# Nanobody design against an OsmC family protein

Target, an OsmC family protein from Desulfovibrionaceae: MNMTISYSRQGDVHTIETGGAALPKIVIDNTGVPENQRGGTAKQLLGSAAVFCYMSALLGSLDARGVKYENATATATLEVGPNDLGQGRVKKITIDAAVTLPGEDAPTFERVAKIMKQGCLITGSLHEGVEMAYNLHPEYKD

Starting nanobody, numbered sequentially: EVQLVESGGGLVQAGGSLRLSCVASGITLSRYVTAWYRQPPGNERDWVATIDDDYTYYADSVKGRFTVSRDNAKNTLYLQMNSLEPEDTATYYCWDFGFNIWGQGTLVTVSS

Here is the predicted structure of the unmutated complex.
């Protein structure tokens, strides 16, 4: 199964088309944003994907066990630092999730928590590493 | 390629039985939580049953009538449905936690 994400830019507006129903595109508009306040957007998107994937998996697992949870919240904290070559890298992502549930469901939650140690599709992929390939296709003007 | 394919649906009279199958490819069911959901005509998708290793979970509306099971050698999830009622009429879907994917569904119609 392949998914294609498309990027385009016009001026200070970046558009990313996802092809999905619930999030068909992401618009990043830097129009009028001072240069020193631009940045971190790629890290913000990475953190967003991680926290969304983790919470979707957690809540889906609770749903599939009949657990009536409420007040589900989470944060993703990204730590950035250099690798051995001095290049900037996201070194760690910590997800802190909180949910309120009936006390009678504690044994079920403990089972869900054990399963969640595997993470989800996105966080597991980041943990294992993802093979990257880059292909540049310049078009030169006269 | 990861796929879930449901089968075994059909028309059955109330009080009857059906056995649904969900065959997985590209994943191993024994490693992931797998569940049955159903969508009655004109309604939202409802959770039915879940299997997680040796643990099984059932919606109140199907307890005692439905049994979820898994055959690891065939990489297949089953839903045995007994004492069927007209309210059980729905398209039944298989869902995998790890890949967050759904099958195409199999229609079960229970006539009164």
């Amino acid at each position: 199964m392949n998914m294609t994400i498309s990027y385009s830019r016009q001026g200070d507006v970046h558009t990313i088309e996802t092809g999905g129903a619930a999030l068909p595109k992401i618009v990043i508009d830097n129009t009028g944003v001072p240069e020193n306040q631009r940045g971190g957007t790629a890290k913000q998107l990475l953190g967003s994907a991680a926290v969304f994937c983790y919470m979707s998996a957690l809540l889906g697992s609770l749903d599939a066990r009949g657990v009536k949870y409420e007040n589900a919240t989470a944060t993703a904290t990204l730590e950035v630092g250099p690798n051995d070559l001095g290049q900037g890298r996201v070194k760690k992502i910590t997800i802190d999730a909180a949910v309120t549930l009936p006390g009678e469901d504690a044994p079920t939650f403990e089972r869900v928590a054990k399963i969640m140690k595997q993470g989800c599709l996105i966080t597991g992929s980041l943990h294992e590493g993802v093979e990257m390939a880059y292909n540049l296709h310049p078009e030169y003007k006269d | 390629e990861v796929q879930l394919v449901e089968s075994g649906g059909g028309l059955v009279q109330a009080g009857g039985s059906l056995r649904l199958s969900c065959v997985a490819s590209g994943i191993t069911l024994s490693r992931y939580v797998t569940a049955w959901y159903r969508q009655p005509p004109g309604n939202e998708r409802d959770w039915v049953a879940t299997i997680d290793d040796d643990y099984t979970y059932y919606a109140d509306s199907v307890k005692g009538r439905f049994t979820v099971s898994r055959d690891n050698a065939k990489n297949t999830l089953y839903l045995q449905m007994n004492s069927l009622e007209p309210e059980d009429t729905a398209t039944y879907y298989c869902w995998d936690f790890g890949f967050n994917i759904w099958g195409q569904g199999t229609l079960v119609t229970v006539s009164s």

All structures and binding effects here were computed, and none has been tested experimentally.

## Trial 1: Glu52, Arg53, Asn57, Leu97

The binder's CDR2 received glutamate in place of Asp52, arginine in place of Asp53 and asparagine in place of Tyr57, and CDR3 leucine in place of Phe97. The starting design had no reliable placement, so their contacts were unknown. Predicted binding was weaker, and the start remained the incumbent (the best design so far). The variant also lacked a dependable pose.

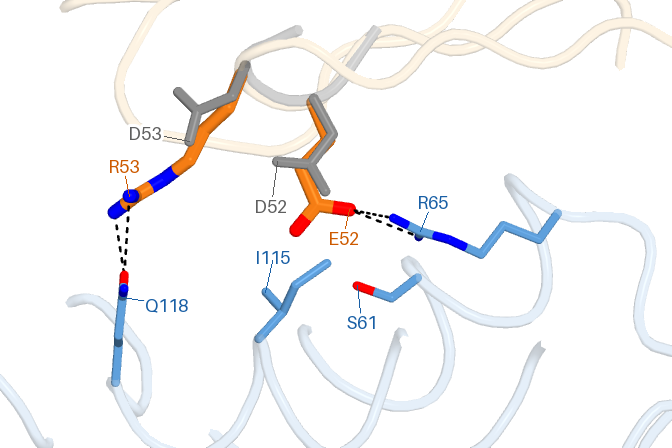
Binder Glu52 and Arg53 with target Ser61, Arg65, Ile115 and Gln118, the old binder overlaid on the new pose (old side chains gray, new orange, target blue). Only one of the repeated predictions is pictured each time, with dashes for its possible hydrogen bonds; the discussion ignores those that don't recur across predictions.

## Trial 2: Val31, Glu53, Gly55, Pro57

This trial put valine in place of Arg31 in CDR1, with glutamate in place of Asp53, glycine in place of Tyr55 and proline in place of Tyr57 in CDR2. None had known contacts. The variant underperformed in silico and was dropped. Its placement was too uncertain to suggest why.

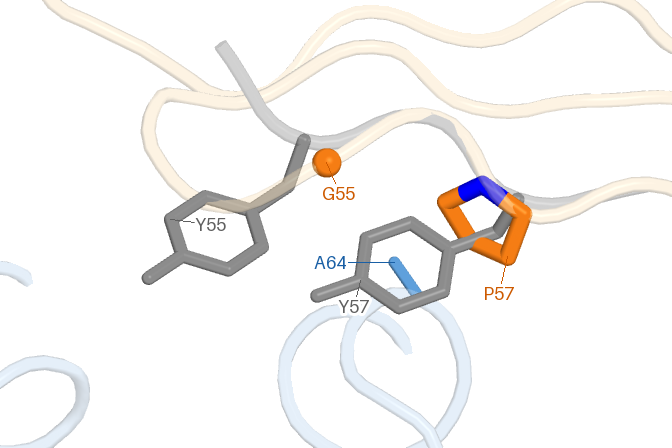
Binder Pro57 and Gly55 with target Ala64, the old binder overlaid on the new pose.

## Trial 3: Ala52, Ser53, Arg55, Phe57

CDR2, still unplaced, took alanine in place of Asp52, serine in place of Asp53, arginine in place of Tyr55 and phenylalanine in place of Tyr57. The set was expected to hurt binding and was discarded. Again, no trustworthy interface emerged.

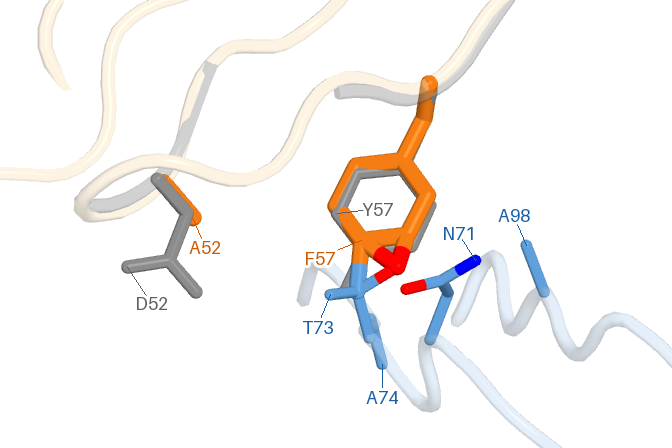
Binder Phe57 and Ala52 with target Asn71, Thr73, Ala74 and Ala98, the old binder overlaid on the new pose.

## Trial 4: Asp33

CDR1 received aspartate in place of Val33, which had no assignable partner. The swap was predicted to stabilize the complex, and the variant became the incumbent. The binder now had a credible pose, with Asp33 hydrogen-bonding to target Ser61 and forming a salt bridge with target Arg65. The carboxylate probably anchored it through interactions that valine cannot make.

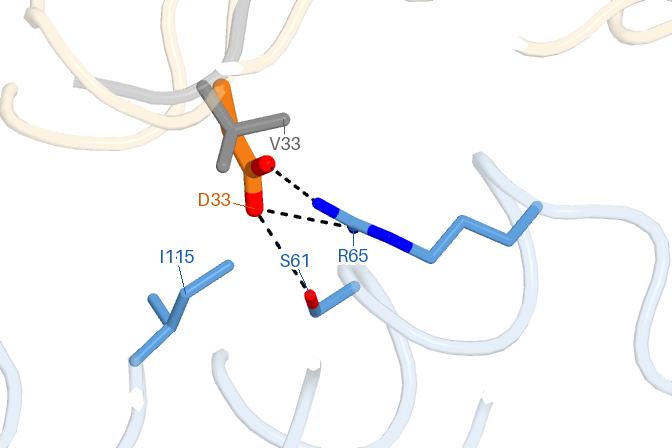
Binder Asp33 with target Ser61, Arg65 and Ile115.

## Trial 5: Phe32, Arg52, Lys98

The swaps were phenylalanine in place of Tyr32, arginine in place of Asp52 and lysine in place of Gly98. On the target, Tyr32 had rested against Ile115 and Gln118, Asp52 had paired with Arg65 and Arg111, and Gly98 had grazed Leu121. Predicted binding was far weaker, so the incumbent stayed. The pose became unreliable. Reversing a charge beside two arginines plausibly caused repulsion, though that swap was not tested alone.

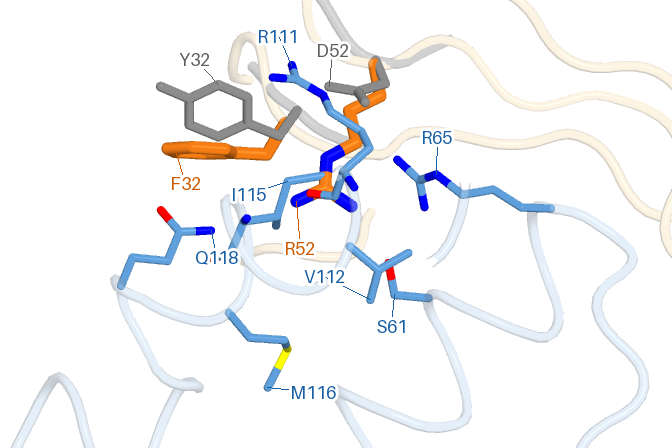
Binder Arg52 and Phe32, overlaid on the earlier pose, with target Arg65, Arg111, Ile115 and Gln118.

## Trial 6: Tyr98

CDR3 took tyrosine in place of Gly98, which had only brushed target Leu121. Predicted binding was essentially unchanged, and the swap was not kept. The ring lay against target Gln118, apparently fitting without adding much.

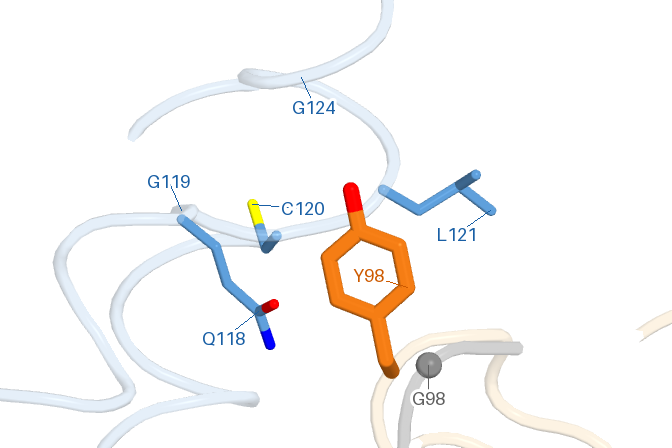
Binder Tyr98 with target Gln118, Gly119, Cys120 and Leu121.

## Trial 7: Asn57

This trial put asparagine in place of Tyr57, whose CDR2 side chain had packed against target Arg65. The swap was predicted to destabilize the complex severely and was rejected. No reliable pose survived. An aromatic ring offers arginine a broad contact surface, which the small amide probably could not replace.

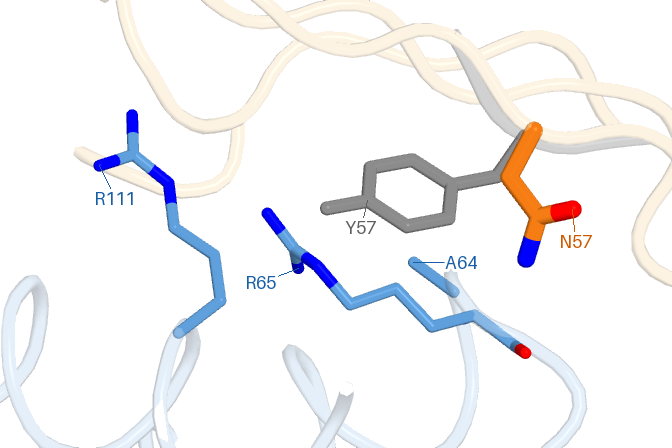
Binder Asn57, overlaid on the earlier pose, with target Ala64, Arg65 and Arg111.

## Trial 8: Gln100

CDR3 received glutamine in place of Asn100, which had no consistent target contact. The variant outperformed the incumbent in silico and replaced it. Gln100 only skimmed target Leu121, while binder Phe97 shifted from target Ala57 and Ile115 to Gly60 and Ala64. The benefit may have come from resettling the loop, since the new side chain's contact explained little.

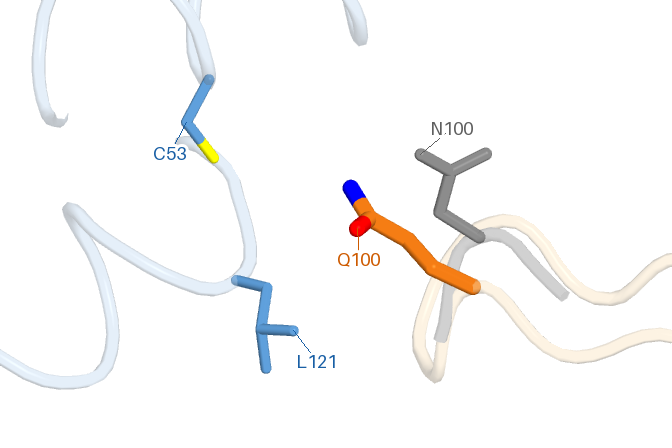
Binder Gln100 with target Cys53 and Leu121.

## Trial 9: Asp32, Arg55, Arg97, Tyr98

The binder took aspartate in place of Tyr32, arginine in place of Tyr55, arginine in place of Phe97 and tyrosine in place of Gly98. Tyr32 had touched target Ile115 and made a backbone hydrogen bond to Arg65. Tyr55 had leaned on target Arg111, Phe97 had covered Gly60, Ser61 and Ala64, and Gly98 had no steady partner. Predicted binding was stronger, and all four were carried forward.

Arg97 lay along target Ala57, Ser61, Ile115 and Met116 and hydrogen-bonded to the Gly119 backbone. Tyr98 packed against the target loop from Gly119 to Leu121, hydrogen-bonding to the backbones of Cys120 and Leu121. Asp32 made only faint contacts. Arg55 touched target Arg111 despite their like charges, while binder Asp54 gained a salt bridge there. The CDR3 contacts plausibly helped, but no swap could be credited individually, and Tyr98 alone had been neutral.

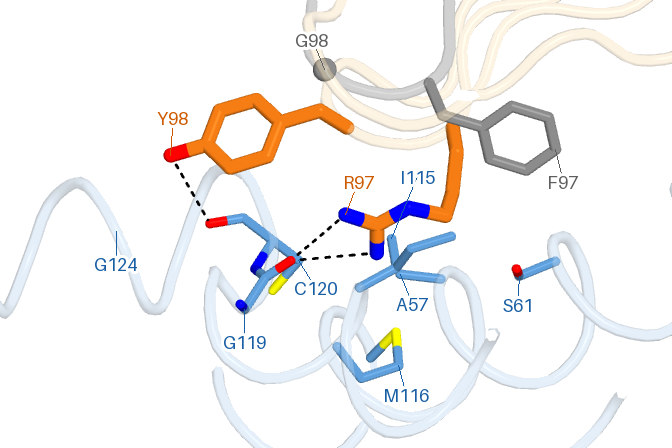
Binder Arg97 and Tyr98 with target Ala57, Ser61, Ile115, Met116, Gly119 and Cys120.

## Trial 10: Ile32, Phe95, Met97

The swaps were isoleucine in place of Asp32, phenylalanine in place of Trp95 and methionine in place of Arg97. Asp32 had grazed target Ile115 and Gln118, Trp95 had covered Gly60 and Ala64, and Arg97 had reached the Gly119 backbone. Together they were expected to hurt and were not adopted. Ile32 and Phe95 found no steady partners, and Met97 settled on target Gly60, Ser61 and Ala64. Lost packing and polar contacts, including the Asp54 salt bridge, probably contributed.

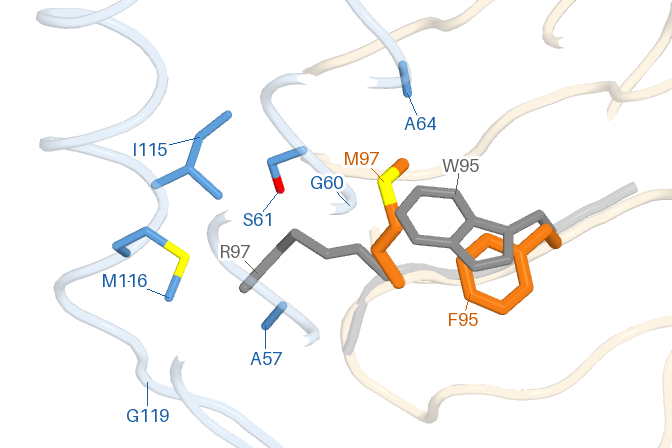
Binder Met97 and Phe95 with target Ala57, Gly60, Ser61, Ala64 and Gly119.

## Trial 11: Lys56

CDR2 received lysine in place of Thr56, which had no persistent target contact. The variant performed about equally in silico, leaving the incumbent in place. Lysine found no partner either, and gains and losses elsewhere apparently balanced.

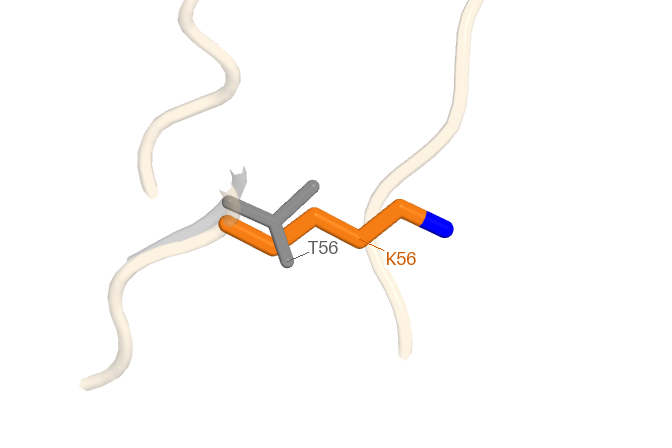
Binder Lys56, with no target residue close enough to draw.

## Trial 12: Glu33, Pro54, Phe57

This trial put glutamate in place of Asp33, proline in place of Asp54 and phenylalanine in place of Tyr57. Asp33 had engaged target Ser61 and Arg65, Asp54 had paired with Arg111, and Tyr57 had rested on Arg65. Predicted binding was much weaker, and the variant was discarded. Its pose was uncertain. The longer acid, the missing charge or the missing hydroxyl could each have disturbed the contacts with the arginines.

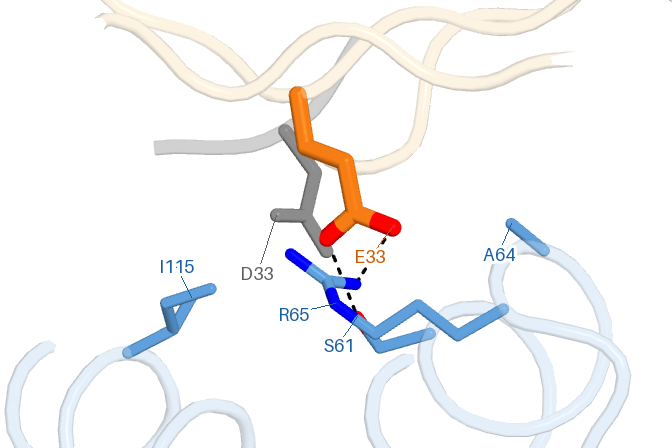
Binder Glu33 with target Ser61, Ala64, Arg65 and Ile115.

## Trial 13: Phe29, Glu31, Asn99

CDR1 took phenylalanine in place of Leu29 and glutamate in place of Arg31, and CDR3 asparagine in place of Phe99. Leu29 had no steady partner, Arg31 had brushed target Gln118, and Phe99 had packed against Leu121. The combination was expected to help and became the incumbent. Glu31 made a backbone hydrogen bond to target Gln118, which binder Tyr98 now also touched. Phe29 stayed unengaged and Asn99 grazed Leu121. A closer fit around Gln118 may explain the gain, though the swaps were not separated.

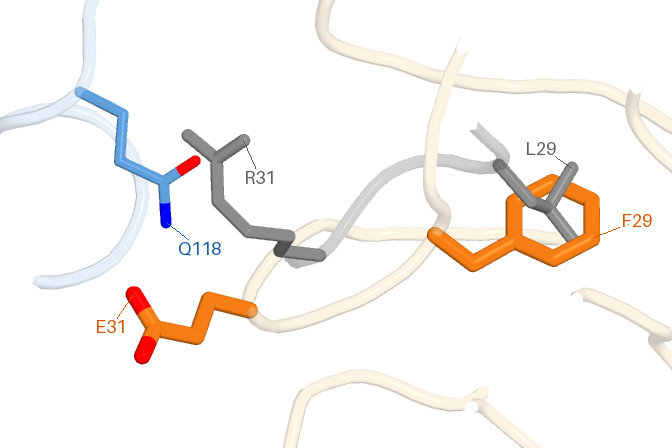
Binder Glu31 and Phe29 with target Gln118.

## Trial 14: Ser33, Ile55, Trp98

The swaps were serine in place of Asp33, isoleucine in place of Arg55 and tryptophan in place of Tyr98. Asp33 had held target Ser61 and Arg65, Arg55 had adjoined Arg111, and Tyr98 had lain along Gln118 to Leu121. The variant underperformed badly in silico and was dropped. Ser33 hydrogen-bonded to target Arg65 without a salt bridge, Ile55 scarcely reached Arg111, and Trp98 kept the packing but lost both hydrogen bonds. Binder Asp54 also lost its salt bridge, so the combined polar losses probably mattered.

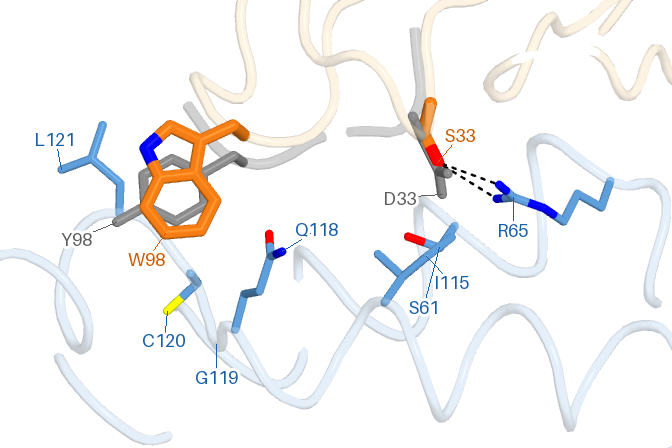
Binder Trp98 and Ser33 with target Ser61, Arg65 and Gln118 to Leu121.

## Trial 15: Asn97

CDR3 received asparagine in place of Arg97, which had stretched across target Ala57, Ser61, Ile115 and Met116 to Gly119. The swap was predicted to destabilize the complex and was not retained. Asn97 hydrogen-bonded to the target's Ala57 backbone and touched Ala57 and Gly60, but seemed too short to span the site.

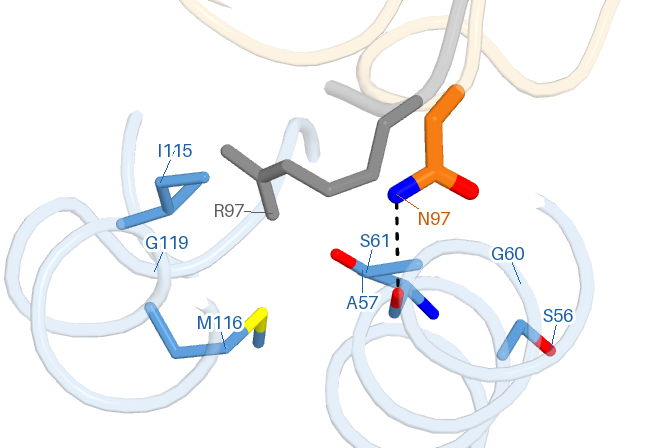
Binder Asn97 with target Ala57, Gly60, Ile115, Met116 and Gly119.

## Trial 16: Asp100

This trial put aspartate in place of Gln100, which by then hydrogen-bonded to the target's Cys53 backbone and packed against Ser56. Predicted binding was weaker, so the incumbent stood. Asp100 only brushed target Ser56. Like the original asparagine, it probably lacked glutamine's reach, and it had no side-chain hydrogen-bond donor.

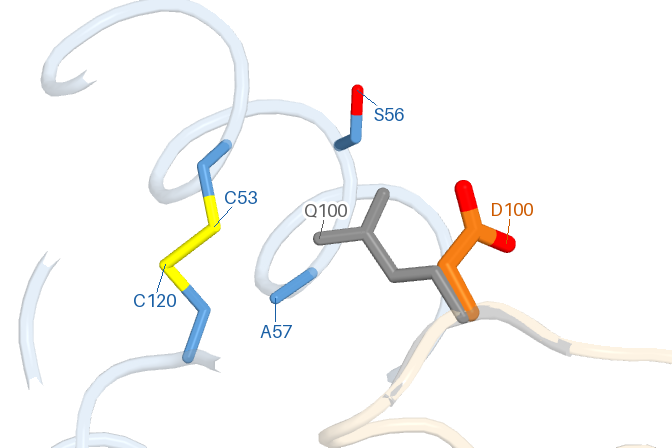
Binder Asp100 with target Cys53, Ser56, Ala57 and Cys120.

## The final design and what the target wants

The best design came from trial 13 and included the swaps of trials 4, 8 and 9. It far outperformed the start in silico, with a confidently modeled interface.

Final sequence: EVQLVESGGGLVQAGGSLRLSCVASGITFSEDDTAWYRQPPGNERDWVATIDDDRTYYADSVKGRFTVSRDNAKNTLYLQMNSLEPEDTATYYCWDRYNQIWGQGTLVTVSS

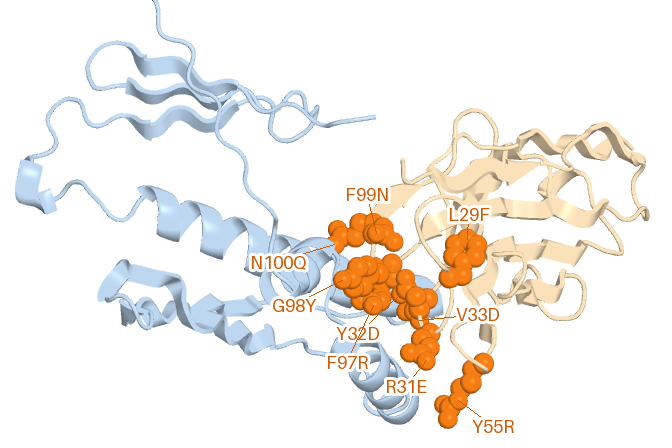
The final complex, with the target pale blue, the binder pale orange and changed side chains as orange spheres.

The predictions favored binder aspartates at 33, 52 and 54, facing target Arg65 and Arg111, with tyrosine at 57 against Arg65. Single swaps supported Asp33 and Tyr57 most directly. Binder Trp47, Thr50 and Trp95, never tested alone, covered target Ala64 and Gly60.

In CDR3, the models preferred long hydrogen-bond donors: arginine at 97, reaching target Gly119, and glutamine at 100, reaching Cys53. Binder Tyr98 lined target Gln118 to Leu121, although its benefit was never isolated. The predictions argued against shortening the side chains at 97 or 100, removing the ring at 57, and combinations that strip or reverse the negative charges facing the target's arginines.